Mutating a minibinder against a Zhenhengia winged helix-turn-helix transcriptional regulator

Target, the winged helix-turn-helix transcriptional regulator from Zhenhengia (possibly one domain of it): MTLAIQIFKALSDETRVTILLLLAQQNVCAKGISKRLNISEAAVSQHIKILKEAGIIIGYKQGYRVHYSVNEDTLNTLITFINDLKVSVSSVKDTSCPMRENCPKTCCHLKTQGGE

Starting binder: GREERRLRRLADRALDELADAFRELLRRDPDLRKVLRRFDSAAADFRIVREIMRRRGASRRERREFREILEPLLETKEALERVFERRRRRRRRG

Folding the sequences together gives this model.
Amino acid sequence: MTLAIQIFKALSDETRVTILLLLAQQNVCAKGISKRLNISEAAVSQHIKILKEAGIIIGYKQGYRVHYSVNEDTLNTLITFINDLKVSVSSVKDTSCPMRENCPKTCCHLKTQGGE
Amino acid sequence: GREERRLRRLADRALDELADAFRELLRRDPDLRKVLRRFDSAAADFRIVREIMRRRGASRRERREFREILEPLLETKEALERVFERRRRRRRRG
């Protein structure tokens, strides 16, 4: 499973989306997240692990606690995933119109333009 | 051919919508309605891409790989919808 699919799966959970939105506004530690979401620190730790492994958030030390913030490179990771998806779509090009390179534009063009 | 070019245009548009959706989602105060609209648009385009792949005889491997992307995307959309609905209810009293 690619790292990009991990990003989508990491954000397929309401709690993890809520954590992401909180961290987009303010960097907080696990205790801060636990308090604001009213879930146990153990549950927060499990969600944080998933978000970190997907590259969505990063941890850094601030005093005696680890604080978390949104990973600013998350968009670059998605762009890489998007480029990989474009390559996968391109690999199906040999199923084009049966006329292929000699396809009459009138036939295909009329069908696509007529619906405007 | 022509269908291949349409497939590329749809995929590129869907990917641009996704990029814009995530850019919005990662802002300090994201507009979740805008994020959801972009996810909906991308999902609609990807469903068309999937149908084109099915008609032209894409391999089981290619179809499985595409489904493995589409399913997590739809699950993420559902999670965002639940967050949006919860936030909307908190703002509305009646």

All structures and outcomes here are computed predictions, and none comes from an experiment.

1. L26→F. The binder's L26, in helix 1, rests against target L20 and T74. Predicted affinity rises sharply over the starting design, so this variant becomes the template, meaning the best design so far and the base for the next trial. The ring keeps both neighbors and also reaches target L11, V70, L75 and L78. It probably fills a largely hydrophobic pocket that leucine only partly occupies.

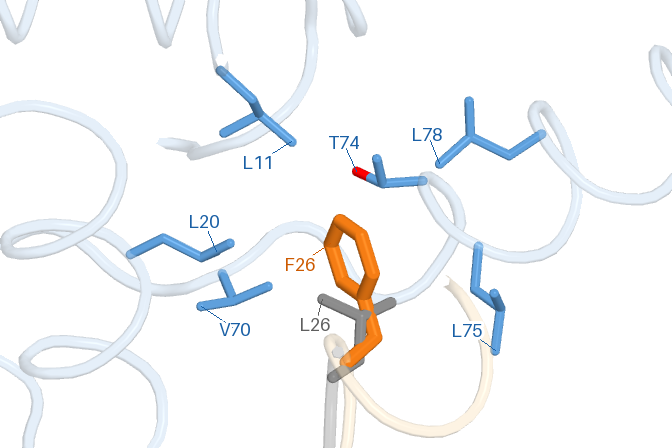
L26→F beside target L11, L20, V70, T74, L75 and L78, with the old side chain gray, the new one orange and target residues blue. The close-ups each come from a single predicted structure, whose polar contacts are dashed; a bond that most other predictions lack is treated as absent in the text.

2. R8→Q. The binder's R8, in helix 1, lies against target V89. With glutamine, the modelled complex appears as stable as the template, which stays. The new side chain only grazes target V89, S90 and V92, so the arginine's contact seems to contribute little.

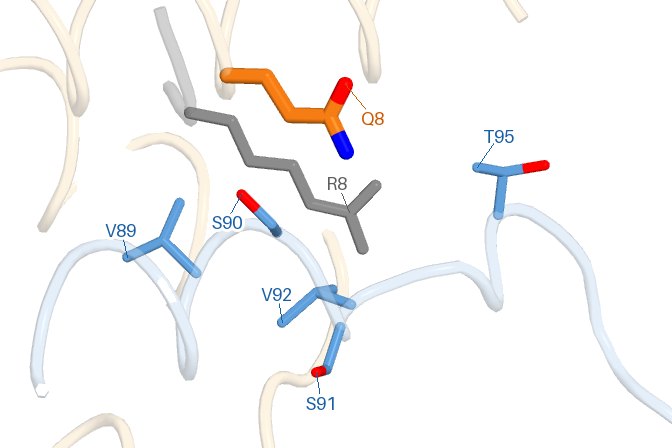
R8→Q with target V89, S90 and V92.

3. L25→I. The binder's L25, in helix 1, touches target L20. The prediction is a setback. Isoleucine hardly reaches target L20 or L21, and the binder's F26 loses target L11. Branching next to the backbone may put the same bulk in a less useful place.

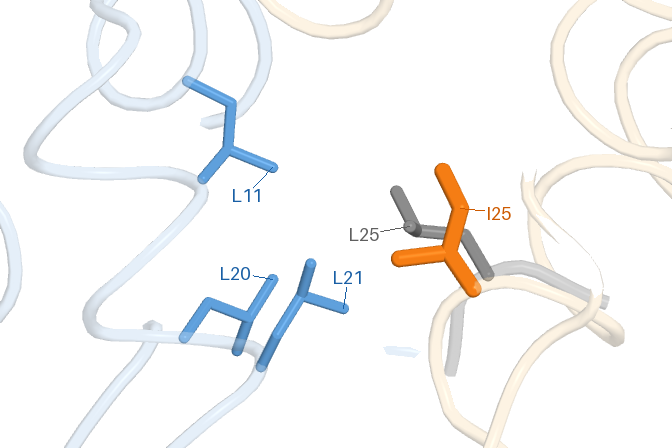
L25→I with target L11, L20 and L21.

4. T76→L. The binder's T76, in helix 3, hydrogen-bonds to the backbone of target F8 and touches L11. Predicted affinity increases, and the mutation joins the template. Leucine nestles against target F8 and L11, while a backbone hydrogen bond forms with S12. Elsewhere, the binder's R82 gains a salt bridge to target E14. Extra nonpolar contact in this greasy spot probably outweighs the hydroxyl's lost bond.

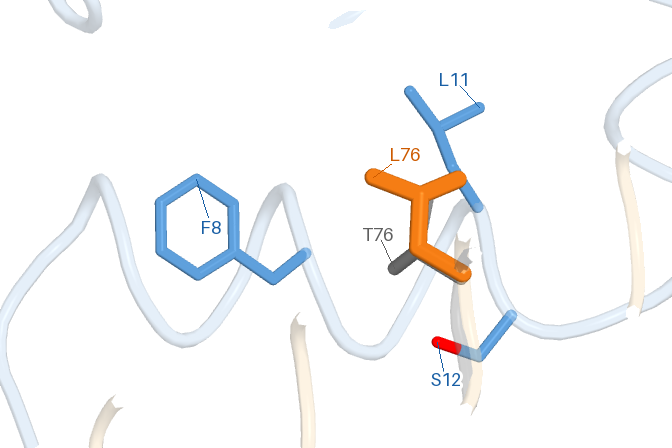
T76→L with target F8, L11 and S12.

5. F26→A. The binder's F26 now sits among target L20, V70, T74, L75 and L78. With alanine, the modelled complex appears far less stable than the template. Only target L75 stays in contact, and the salt bridge from binder D12 to target K86 also disappears. A methyl group presumably leaves most of the pocket empty.

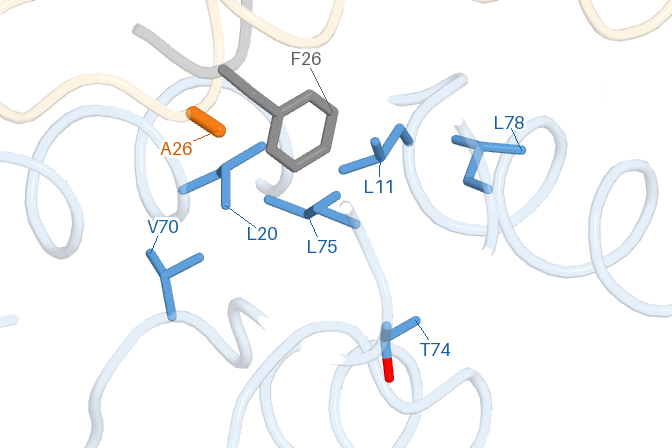
F26→A with target L20, V70, T74, L75 and L78.

6. F22→R. The binder's F22, in helix 1, presses against target F8, L78 and I82. This is a large predicted setback. The variant has no reliable modelled placement on the target, so its contacts cannot be read. A likely cause is the cost of burying a charge among nonpolar side chains.

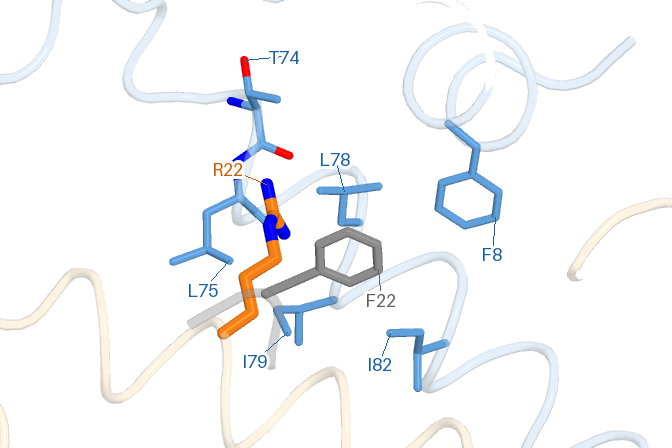
F22→R laid onto the template's pose, with target F8, L78 and I82.

7. R82→S. The binder's R82, in helix 3, touches target E14 and forms a salt bridge with it. Predicted affinity matches the template, which is retained. Serine still touches target E14, without the charge pairing. That bridge looks dispensable, perhaps because the binder's R86 is also near the glutamate.

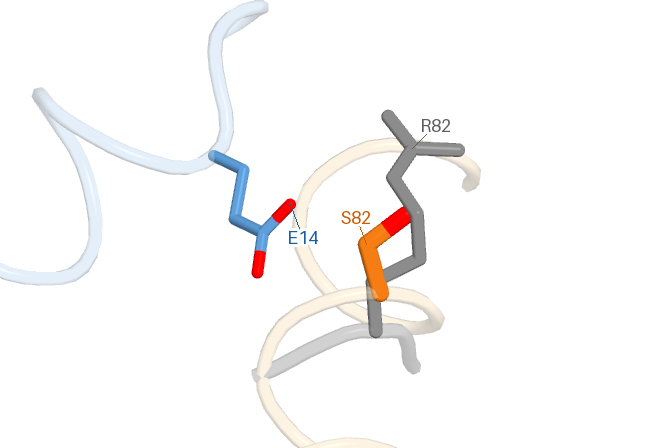
R82→S with target E14.

8. I69→F. The binder's I69, in helix 3, contacts target I5, F81 and L85. With phenylalanine, the modelled complex appears more stable, and this becomes the template. The ring keeps those contacts and adds target F8, while the binder's P72 picks up target I5. A larger nonpolar side chain seems to cover this partly aromatic patch more completely.

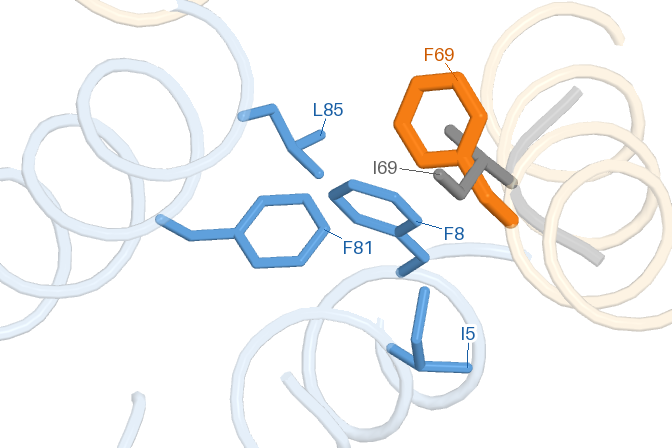
I69→F with target I5, F8, F81 and L85.

9. L15→V. The binder's L15, in helix 1, lies against target I82, L85 and K86. It comes out as a predicted setback. Valine keeps target I82 and K86 but falls short of L85, and several other helix 1 contacts drop away. Its shorter reach is the likely problem, and valine is also less comfortable in a helix.

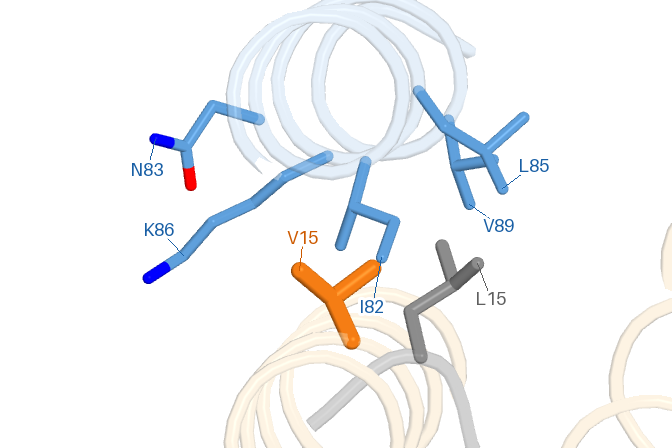
L15→V with target I82, L85 and K86.

10. R28→N. The binder's R28, in the loop after helix 1, leans on target Q25 and hydrogen-bonds to it through both backbone and side chain. Predicted affinity is level with the template, so arginine stays. Asparagine retains only the backbone bond, suggesting that the arginine's side chain adds little.

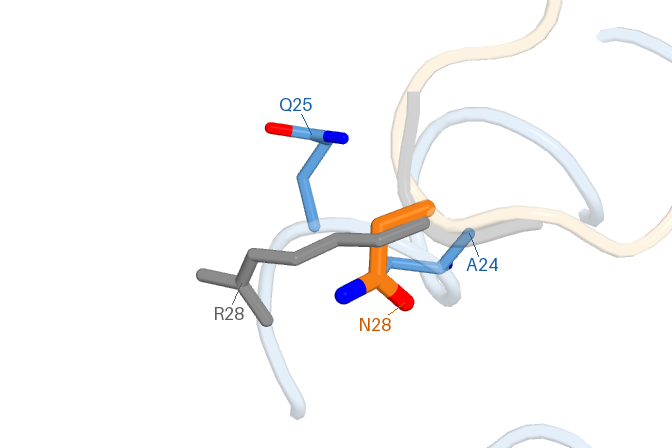
R28→N with target A24 and Q25.

11. R87→E. The binder's R87, in helix 3, only brushes target L21 in the template. The modelled complex appears just as stable with glutamate, and the template is unchanged. The new side chain makes no lasting contact with the target. Reversing the charge is probably tolerated because the position lies at the fringe of the interface.

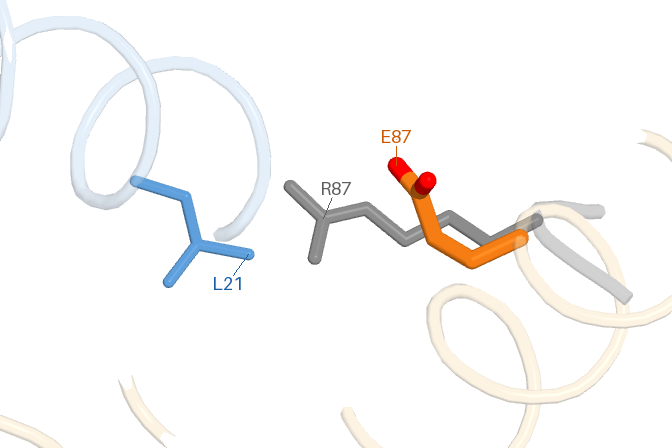
R87→E with target L21.

12. F22→Y. The binder's F22 is again the site, with its ring against target F8, L78 and I82. The computed result is a setback. Tyrosine touches the same residues, although the binder's L76 loses target F8. The contacts explain little here, but the hydroxyl may be awkward to bury or may nudge its neighbors.

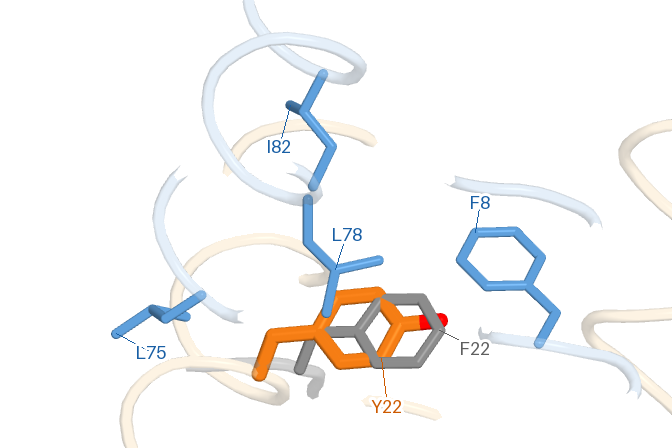
F22→Y with target F8, L78 and I82.

13. R28→Y. The binder's R28 has its hydrogen bonds and close contact with target Q25. Predicted affinity again matches the template, which stays. Tyrosine rests against target Q25 without either bond. Together with the asparagine result, this suggests that no particular interaction is essential at this loop position.

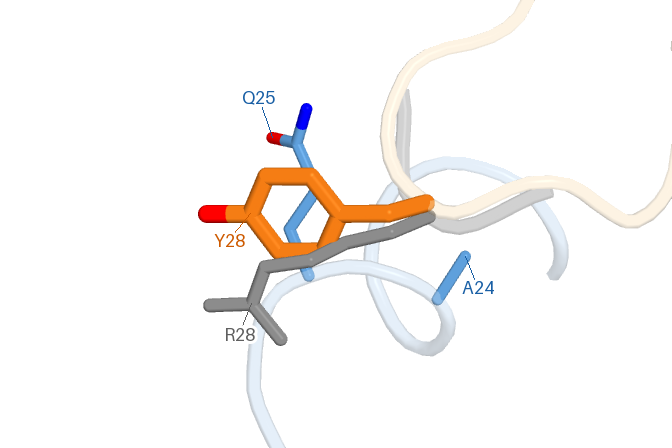
R28→Y with target A24 and Q25.

14. F69→Y. The binder's F69 covers target I5, F8, F81 and L85. With tyrosine, the modelled complex appears less stable than the template. The ring loses target F8, the contact that phenylalanine adds over isoleucine. The polar hydroxyl may shift it within this hydrophobic patch.

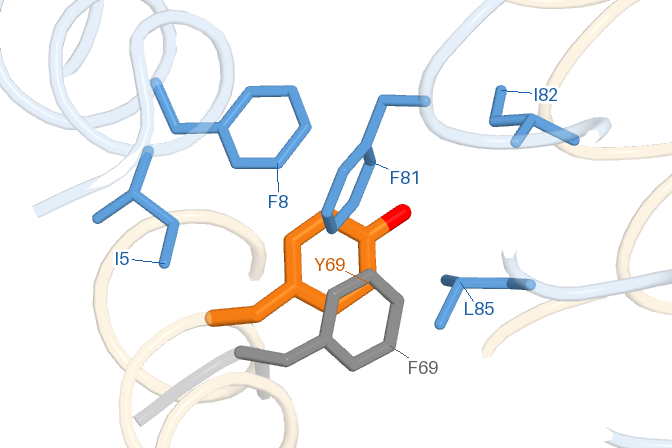
F69→Y with target I5, F8, F81 and L85.

15. D29→L. The binder's D29, in the loop after helix 1, scarcely meets target Q25. The change is predicted to be neutral and is not kept. Leucine does settle against target Q25, but nonpolar contact with a polar residue at the rim probably offers little.

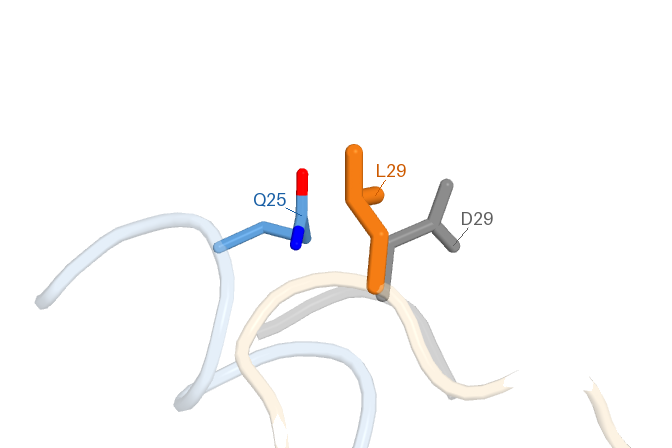
D29→L with target Q25.

16. F26→Y. The binder's F26 occupies the pocket of target L20, V70, T74, L75 and L78. Predicted affinity is about equal to the template's, and phenylalanine stays. Tyrosine keeps all of these except L78. The ring seems to be what matters, and this pocket apparently accommodates a hydroxyl better than those around binder positions 22 and 69.

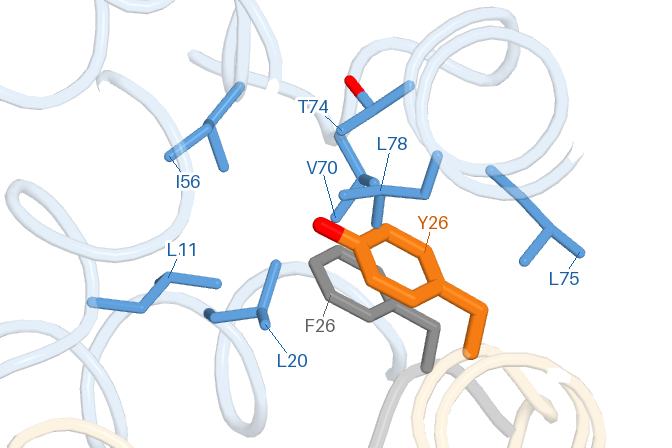
F26→Y with target L20, V70, T74, L75 and L78.

17. A19→L. The binder's A19, in helix 1, touches target I82. With leucine, the modelled complex appears as stable as the template, so alanine remains. Leucine adds target I79, but the binder's R23 loses target L75 and I79. The extra bulk may simply trade one set of contacts for another.

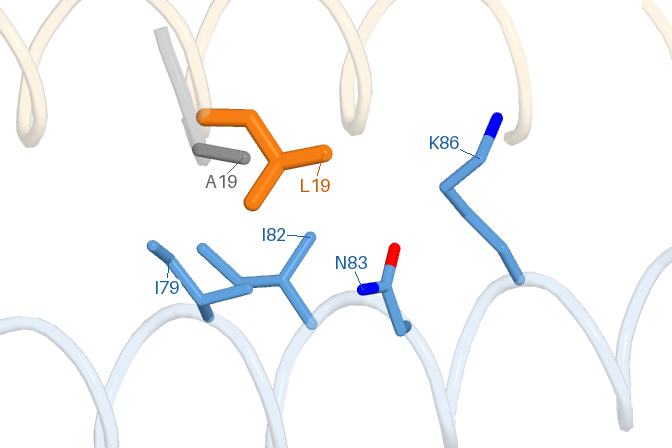
A19→L with target I79 and I82.

18. F22→P. The binder's F22 sits within helix 1, facing target F8, L78 and I82. The prediction is a large setback. Proline keeps only target L78. Some contacts appear elsewhere, but binder R8 and A11 lose target V89, and binder D12 loses its salt bridge to target K86. Proline removes the ring and cannot donate a helical hydrogen bond, so it probably both leaves a gap and distorts the helix.

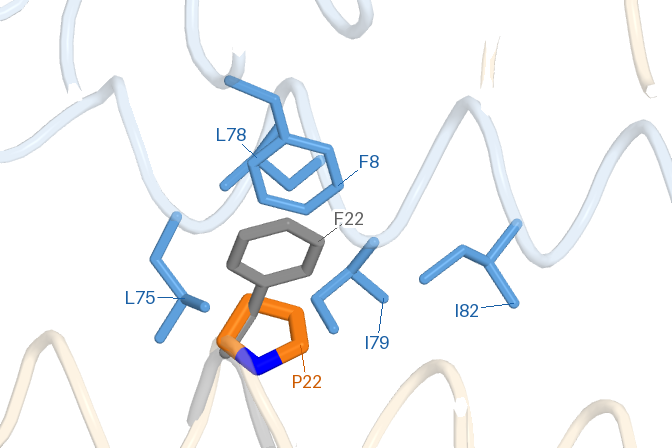
F22→P with target F8, L78 and I82.

19. F26→I. The binder's F26 spans target L20, V70, T74, L75 and L78. Predicted affinity decreases relative to the template. Like alanine, isoleucine reaches only target L75, and contacts shift elsewhere along the interface. Hydrophobicity alone seems insufficient: leucine, isoleucine and alanine all lack the reach of an aromatic ring here.

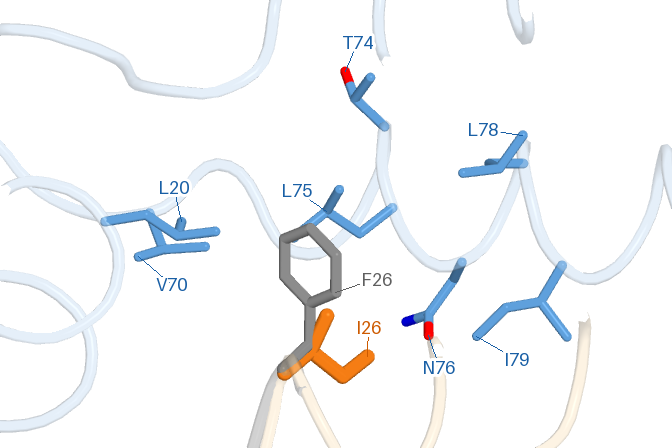
F26→I with target L20, V70, T74, L75 and L78.

The best design overall is the template from trial 8, carrying L26→F + T76→L + I69→F. It is predicted to bind far better than the starting design, and its interface is modelled with confidence.

Final binder: GREERRLRRLADRALDELADAFRELFRRDPDLRKVLRRFDSAAADFRIVREIMRRRGASRRERREFREFLEPLLELKEALERVFERRRRRRRRG

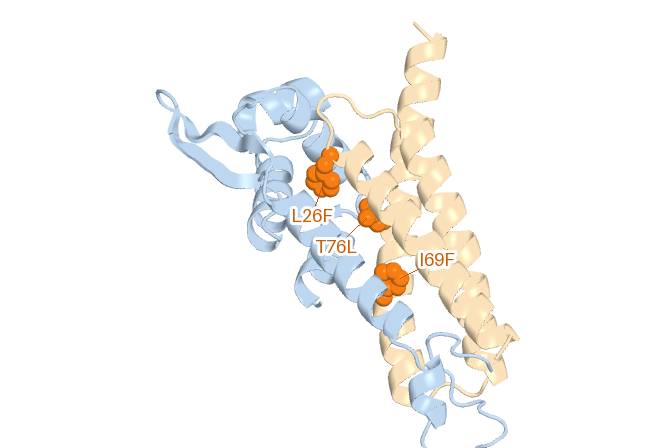
The whole final complex, with the target pale blue, the binder pale orange and the side chains that differ from the start as orange spheres.

The predictions favor a binder that fills the target's hydrophobic surface with well-fitted nonpolar side chains from helices 1 and 3. Binder position 26 wants an aromatic ring, phenylalanine or tyrosine, in the pocket around target L20, V70, T74, L75 and L78. Of the residues tried, phenylalanine does best at binder position 22, against target F8, L78 and I82, and at position 69, against target I5, F8, F81 and L85. Leucine is favored at binder position 76, beside target F8 and L11, at position 15, where it reaches target L85, and at position 25, near target L20.

The rim looks more forgiving. The mutations tried at binder positions 8, 28, 29, 82 and 87 leave predicted affinity about the same, even when a hydrogen bond or salt bridge goes, and so does extra bulk at position 19. What the predictions disfavor on the binder is a charge or proline at 22, a hydroxyl on the rings at 22 and 69, a small or aliphatic residue at 26, and the beta-branched replacements tried for the leucines at 15 and 25.